The target is a DUF4142 domain-containing protein from Acidovorax sp. Leaf160. The site of interest lies along two helical stretches of its surface, where small hydrophobic patches sit among charged and polar side chains.

Target sequence: MLAAAPAWSQKPLTRALTPQESHFLDTAARNGLAEIAAARLAQGKARTTEVRAFAQQMADDHAVVNRELASLATARSHALPRTPDAAQQAQIERMAPLAPEAFERQYVEVLGVQAHRASVALFEQVERSTQDRDIQEFAARTLLNLRRHLELSQSLHQALSGKHGG

The starting design is a helical minibinder of 82 residues: MSEEVREKLRRILEIFEEAKRIYEETGDEDEAYKYLSERVGKILEGEENEDVAVAAIKILSNASDEEQAERALRYIRELLSR

None of these binders has been made or tested, so every structure and every effect on binding is a prediction.

In the starting model, the binder's helix 3 supplies the middle of the interface. Its I57 rests against target A53, F54, Q57 and L152, while its K58 and N62 hydrogen-bond to target Q57 and N145, respectively. From helix 2, binder E29 and D30 both form salt bridges with target R148. Each mutant is made from, and compared with, the best design so far, called the working design. Replacements always refer to the binder.

## Mutant 1: positions 45, 65 and 68

The mutant with E to A at position 45, D to N at position 65 and Q to F at position 68 is set against the starting design, and its predicted binding is superior. On helix 4, F68 trades glutamine's hydrogen bond to target N145 for packing against target D61, V64 and N145. In the preceding loop, where D65 hardly reached the target, N65 hydrogen-bonds to target N145 and the backbone of R141, and lies against L144 and N145. Position 45 only grazes target E50, before and after.

The new contacts at 65 and 68 plausibly explain the gain, though no single replacement can be credited. All three enter the working design.

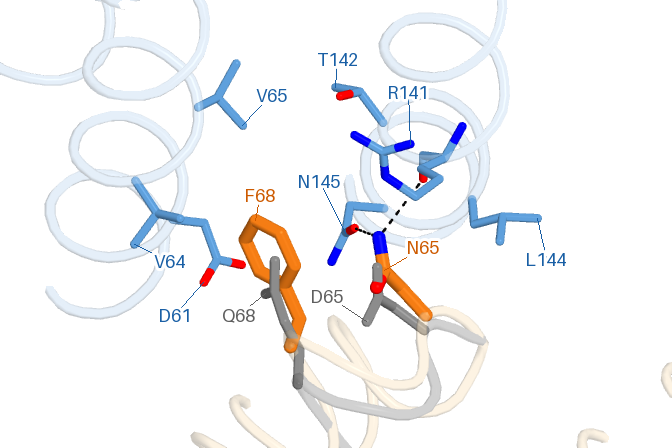
D to N at position 65 and Q to F at position 68, with old side chains gray, new ones orange, and target residues including D61, V64, R141, L144 and N145 blue. Throughout, dashed lines are the polar contacts of just the one model drawn; the text goes by what most predictions agree on, which may be fewer bonds.

## Mutant 2: positions 61, 64 and 68

Think of S to M at position 61, S to L at position 64 and F to M at position 68 as a severe downgrade to predicted binding. In the working design, S61 sits close to several target residues, S64 hydrogen-bonds to target R148, and F68 covers the patch around target V64. The mutant cannot be placed reliably on the target, so crowding where the serines were is only a guess. The working design stands.

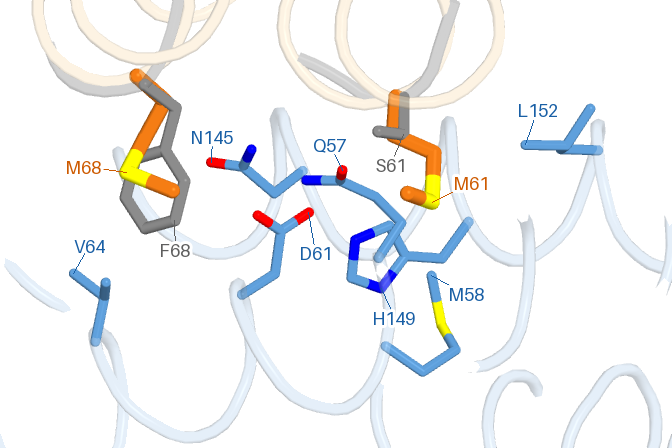
S to M at position 61 and F to M at position 68, overlaid on the earlier pose, near target Q57, D61, V64, N145 and H149.

## Mutant 3: positions 44, 62 and 68

It would seem that L to I at position 44, N to I at position 62 and F to I at position 68 leave computed affinity far lower. Binder L44 normally leans on target E50, while N62 and F68 both meet target N145. Isoleucine can supply neither the amide's hydrogen bond nor the ring's broad face. With no trustworthy model of the complex, the blame cannot be divided, and all three are dropped.

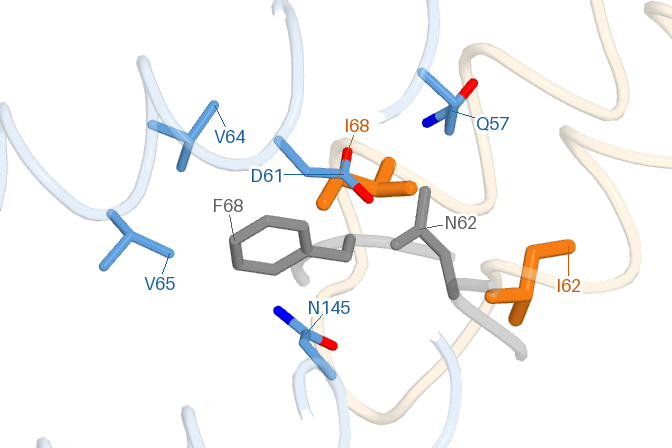
N to I at position 62 and F to I at position 68, with target Q57, D61, V64 and N145.

## Mutant 4: positions 46, 53 and 64

G to S at position 46, A to E at position 53 and S to N at position 64, modelled against the target, give a large loss in affinity. Beforehand, binder G46 lies near target E50, binder A53 brushes target T49 and A53, and binder S64 bonds to target R148. Each replacement adds bulk close to the target, but no dependable pose emerges to show which matters. None is kept.

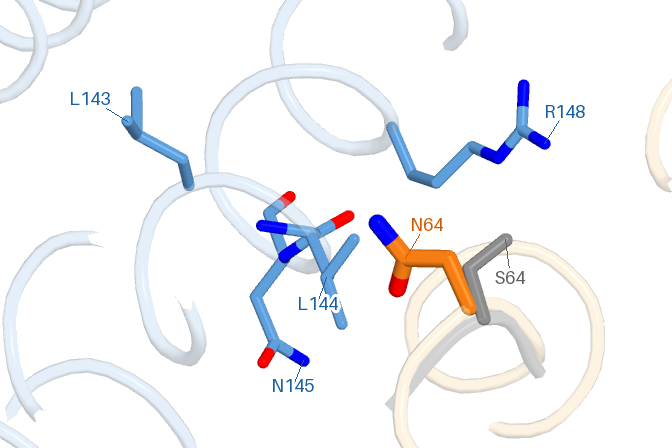
S to N at position 64, superimposed on the earlier pose, beside target L144, N145 and R148.

## Mutant 5: position 64

With S to G at position 64, predicted binding is inferior to that of the working design. The loop serine both touches and hydrogen-bonds to target R148, whereas glycine merely skims target L144. Losing the hydroxyl probably accounts for the cost, and glycine may also loosen the loop. S64 stays.

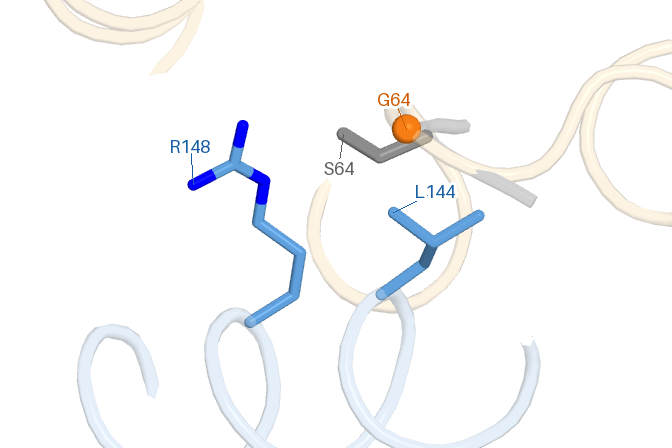
S to G at position 64, with target L144 and R148.

## Mutant 6: position 58

Think of K to L at position 58 as a major downgrade to modelled binding. This helix 3 lysine lies along target Q57, hydrogen-bonds to it, and forms a salt bridge with target D60. The mutant's placement is uncertain, but leucine can make neither polar interaction, which suggests that this spot suits a long side chain with a polar tip. K58 is retained.

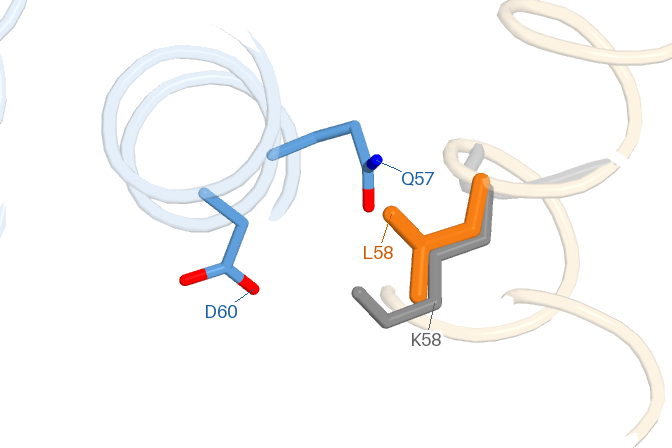
K to L at position 58, overlaid on the earlier pose, with target Q57 and D60.

## Mutant 7: position 71

It would seem that R to L at position 71 leaves predicted affinity lower. On helix 4, R71 just reaches target V64, and leucine makes no lasting contact. Elsewhere, binder S61 gains a backbone hydrogen bond to target N145, while binder S64 stops packing against target R148. These small shifts do not clearly explain the result. The working design keeps R71.

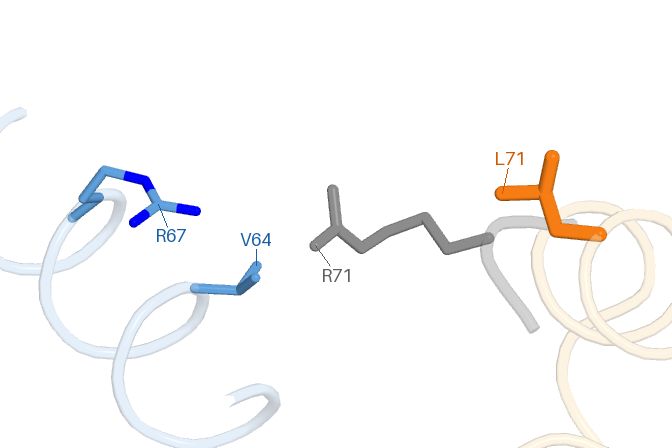
R to L at position 71, with target V64 and R67.

## Mutant 8: position 61

S to A at position 61, assessed against the target, brings a gain in predicted affinity. Both side chains sit on helix 3 in light contact with target Q57, D61, N145, R148, H149 and L152, so the contacts offer no explanation. Alanine does favor helices more than serine, and it may spare the cost of burying an unpartnered hydroxyl. A61 joins the working design.

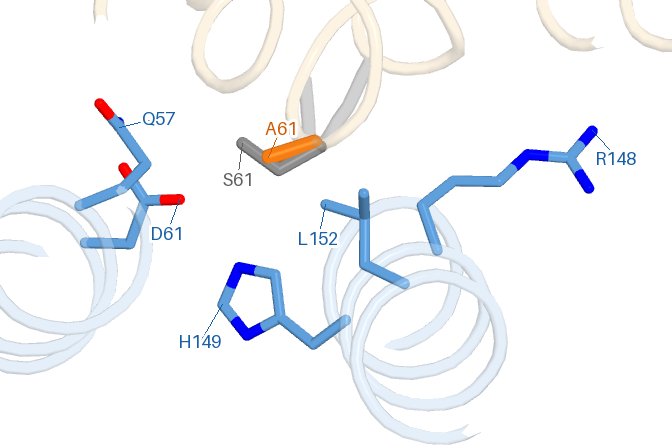
S to A at position 61, among target Q57, D61, R148, H149 and L152.

## Mutant 9: positions 41, 65 and 68

The mutant carrying G to A at position 41, N to D at position 65 and F to Q at position 68 is set against the working design, and its computed binding is inferior. Position 41, on helix 2, makes no stable target contact either way. The other two return to their starting residues, giving up the hydrogen bond to target N145 and close packing around target V64 and L144, although binder E50 picks up contact with target T49. This supports the value of N65 and F68 without separating them, and both remain.

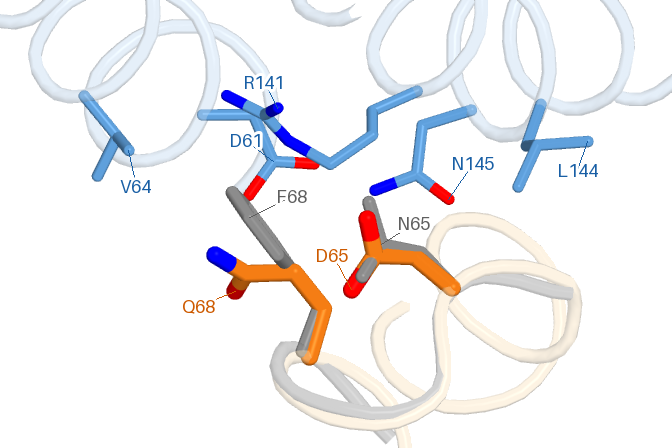
N to D at position 65 and F to Q at position 68, with target D61, V64, R141, L144 and N145.

## Mutant 10: position 65

Think of N to Y at position 65 as a steep downgrade to predicted binding. Tyrosine hydrogen-bonds to target R141 and rests on R141 and L144, but loses asparagine's bond and packing with target N145. A compact amide that engages N145 appears to serve this loop better than a large ring, so N65 stays.

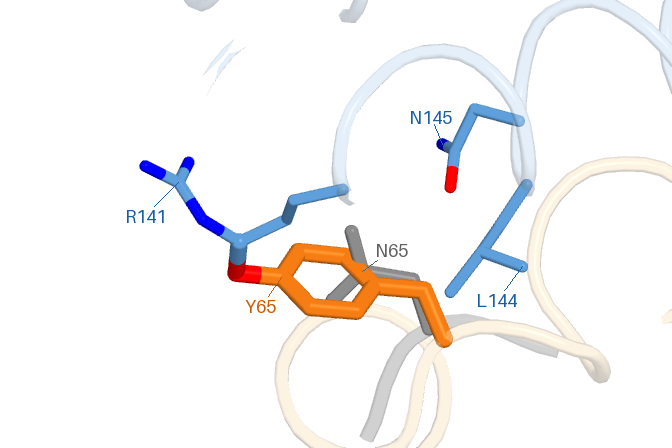
N to Y at position 65, with target R141, L144 and N145.

## Mutant 11: position 45

It would seem that A to I at position 45 leaves modelled affinity higher. The loop alanine only brushes target E50, whereas isoleucine reaches target A159 and packs against it. The larger hydrocarbon side chain probably buries some extra nonpolar surface at the edge of the site. I45 is carried forward.

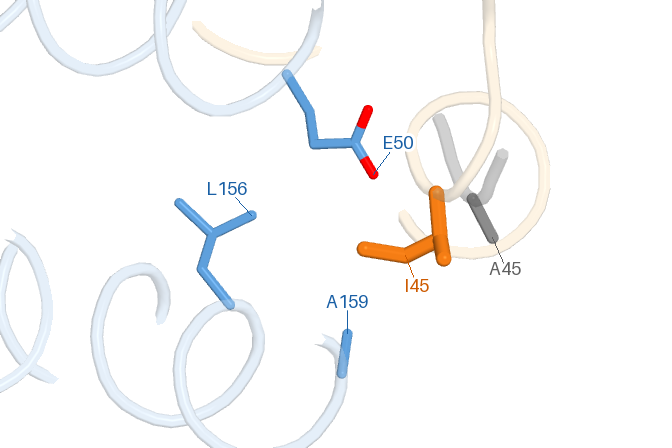
A to I at position 45, with target E50, L156 and A159.

## Mutant 12: position 58

K to L at position 58, now modelled with A61 and I45 in place, gives a large loss in affinity. Once again the mutant has no reliable pose. In this working design, K58 packs and hydrogen-bonds with target Q57 but lacks the salt bridge to target D60, so Q57 is the likelier reason that lysine matters. The replacement is discarded.

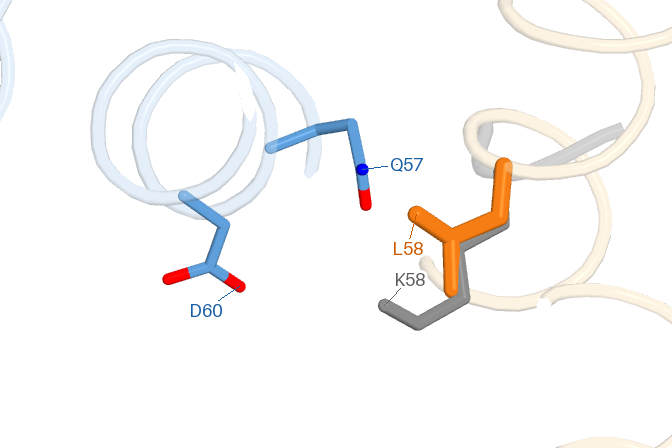
K to L at position 58, superimposed on the earlier pose, beside target Q57 and D60.

## Mutant 13: position 29

With E to Y at position 29, predicted binding is far inferior to that of the working design. The helix 2 glutamate pairs with target R148, while tyrosine finds no steady partner. Binder S64 gains packing against R148, but binder N62 loses a hydrogen bond to target D61, and binder N65 no longer packs against target L144 and N145. The salt bridge may therefore help position the wider interface. E29 is kept.

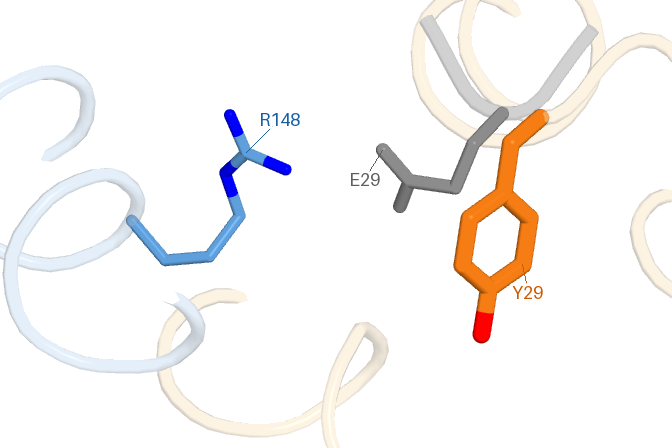
E to Y at position 29, with target R148.

## Mutant 14: position 57

Think of I to L at position 57 as a sharp downgrade to computed binding. Leucine still meets target A53, F54 and L152, but loses Q57. New contacts form elsewhere with target R52, Q56 and D60, while binder D30, L44 and I45 lose their holds on target R148, E50 and A159, respectively. The two side chains are isomers, so shape is the likely cause: moving one branch in the core seems to shift how the binder sits. I57 remains.

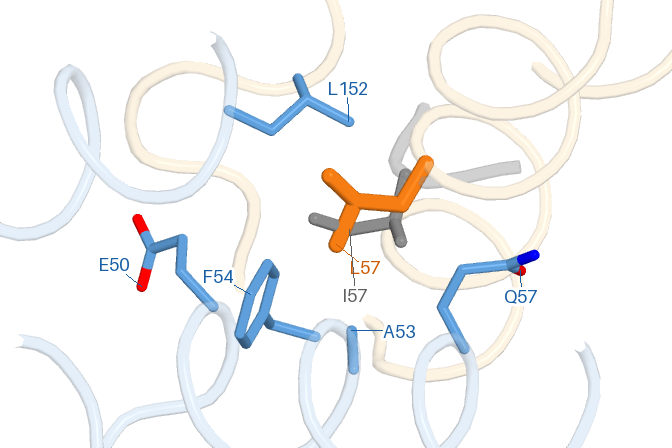
I to L at position 57, with target A53, F54, Q57 and L152.

## Mutant 15: positions 33, 45 and 50

It would seem that Y to M at position 33, I to N at position 45 and E to I at position 50 leave predicted affinity much lower. M33 preserves packing against target R148, but N45 lets go of target A159, and I50 exchanges a salt bridge with target R52 for packing against target R52 and A53. Both salt bridges to target R148 also vanish, as does binder N62's bond to target D61. New contacts from binder V54, K58 and L60 apparently cannot compensate. No one replacement can be singled out, and none is adopted.

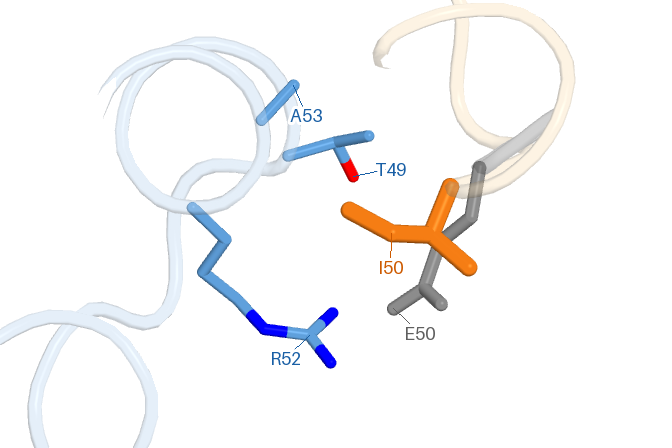
E to I at position 50, with target T49, R52 and A53.

## Mutant 16: position 61

A to L at position 61, modelled against the target, gives a heavy loss in affinity. Leucine presses against target Q57, R148, H149 and L152, which alanine only skims. Meanwhile, binder D30, L60 and N62 lose their interactions with target R148, L152 and D61, respectively. The added bulk probably acts as a wedge, gaining local contact at the expense of the surrounding fit. A61 stays.

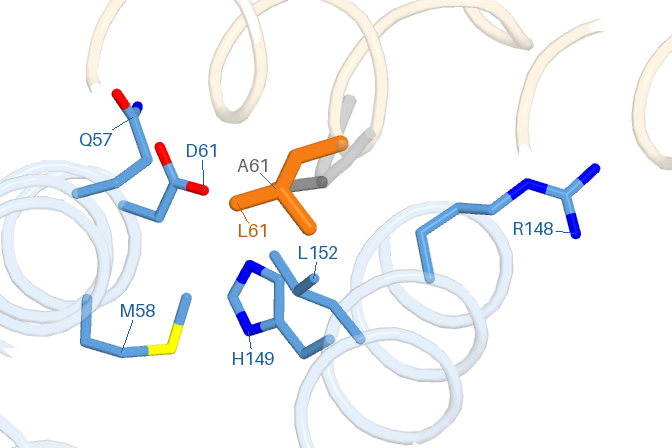
A to L at position 61, among target Q57, D61, R148, H149 and L152.

## Mutant 17: position 47

The mutant with E to R at position 47 is set against the working design, and its predicted binding is far inferior. The loop glutamate only grazes target T49 and E50, and arginine makes no lasting contact. Yet binder G46 loses its backbone hydrogen bond to target E50, and binder I45 and I57 lose packing with target A159 and F54, respectively. The effect looks indirect, perhaps through a change in loop shape. E47 is retained.

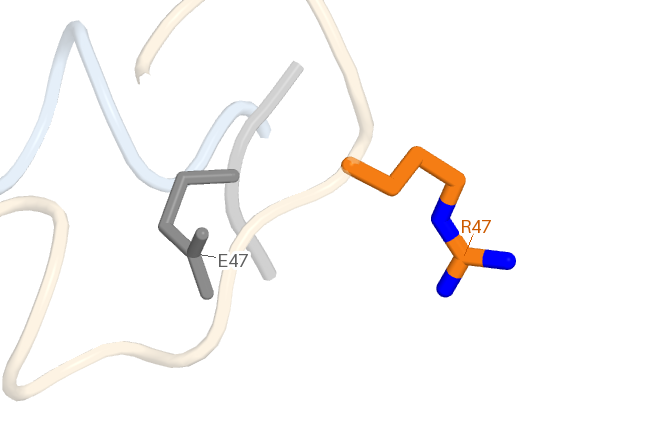
E to R at position 47, with no target residue near enough to be drawn.

## Mutant 18: position 61

Think of A to Y at position 61 as a drastic downgrade to expected binding. Alanine sits closely surrounded by target residues, including Q57, H149 and L152, and with tyrosine no convincing complex emerges. Together with the leucine mutant, this suggests too little room for a large side chain. The working design is unchanged.

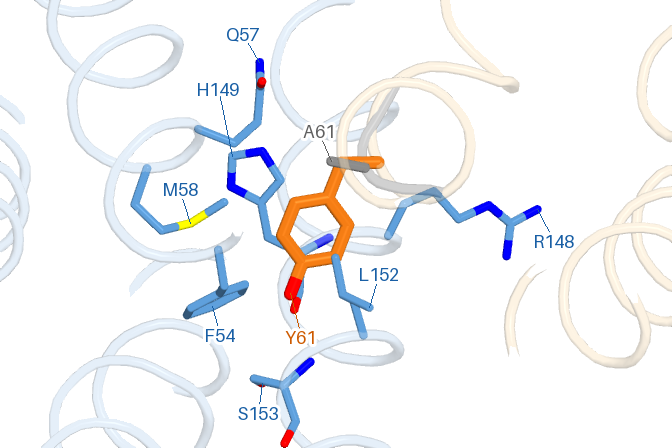
A to Y at position 61, overlaid on the earlier pose, among target F54, Q57, R148, H149 and L152.

## What this target wants from a binder

The best design overall is mutant 11, whose predicted binding is far better than that of the starting design. Its net replacements are E to I at position 45, S to A at position 61, D to N at position 65 and Q to F at position 68.

Final sequence: MSEEVREKLRRILEIFEEAKRIYEETGDEDEAYKYLSERVGKILIGEENEDVAVAAIKILANASNEEFAERALRYIRELLSR

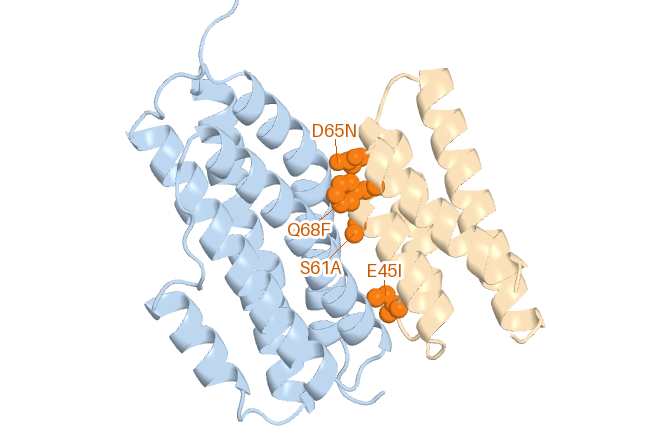
The whole final complex, with the target pale blue, the binder pale orange, and side chains that differ from the start as orange spheres.

The final interface is modelled with confidence. At its center, the predictions favor a closely fitted hydrophobic face on helix 3: isoleucine at 57 against target A53, F54, Q57 and L152, flanked by binder V54 and L60, with a small alanine at 61. At the edges, they favor a hydrophobic side chain at 45 that reaches target A159, and probably an aromatic ring at 68 over target V64, although F68 is never changed alone.

Around that core, the predictions favor matched polar partners. Target R148 takes acidic side chains at binder positions 29 and 30 and a serine hydroxyl at 64. Target N145 takes amides at 62 and 65, target Q57 a lysine at 58, and target R52 a glutamate at 50.

The predictions argue against bulk at 61, a large ring at 65, leucine at 57 or 58, glycine at 64 and loss of the acid at 29. They also favor leaving binder E47 and R71 in place, even though these side chains scarcely reach the target.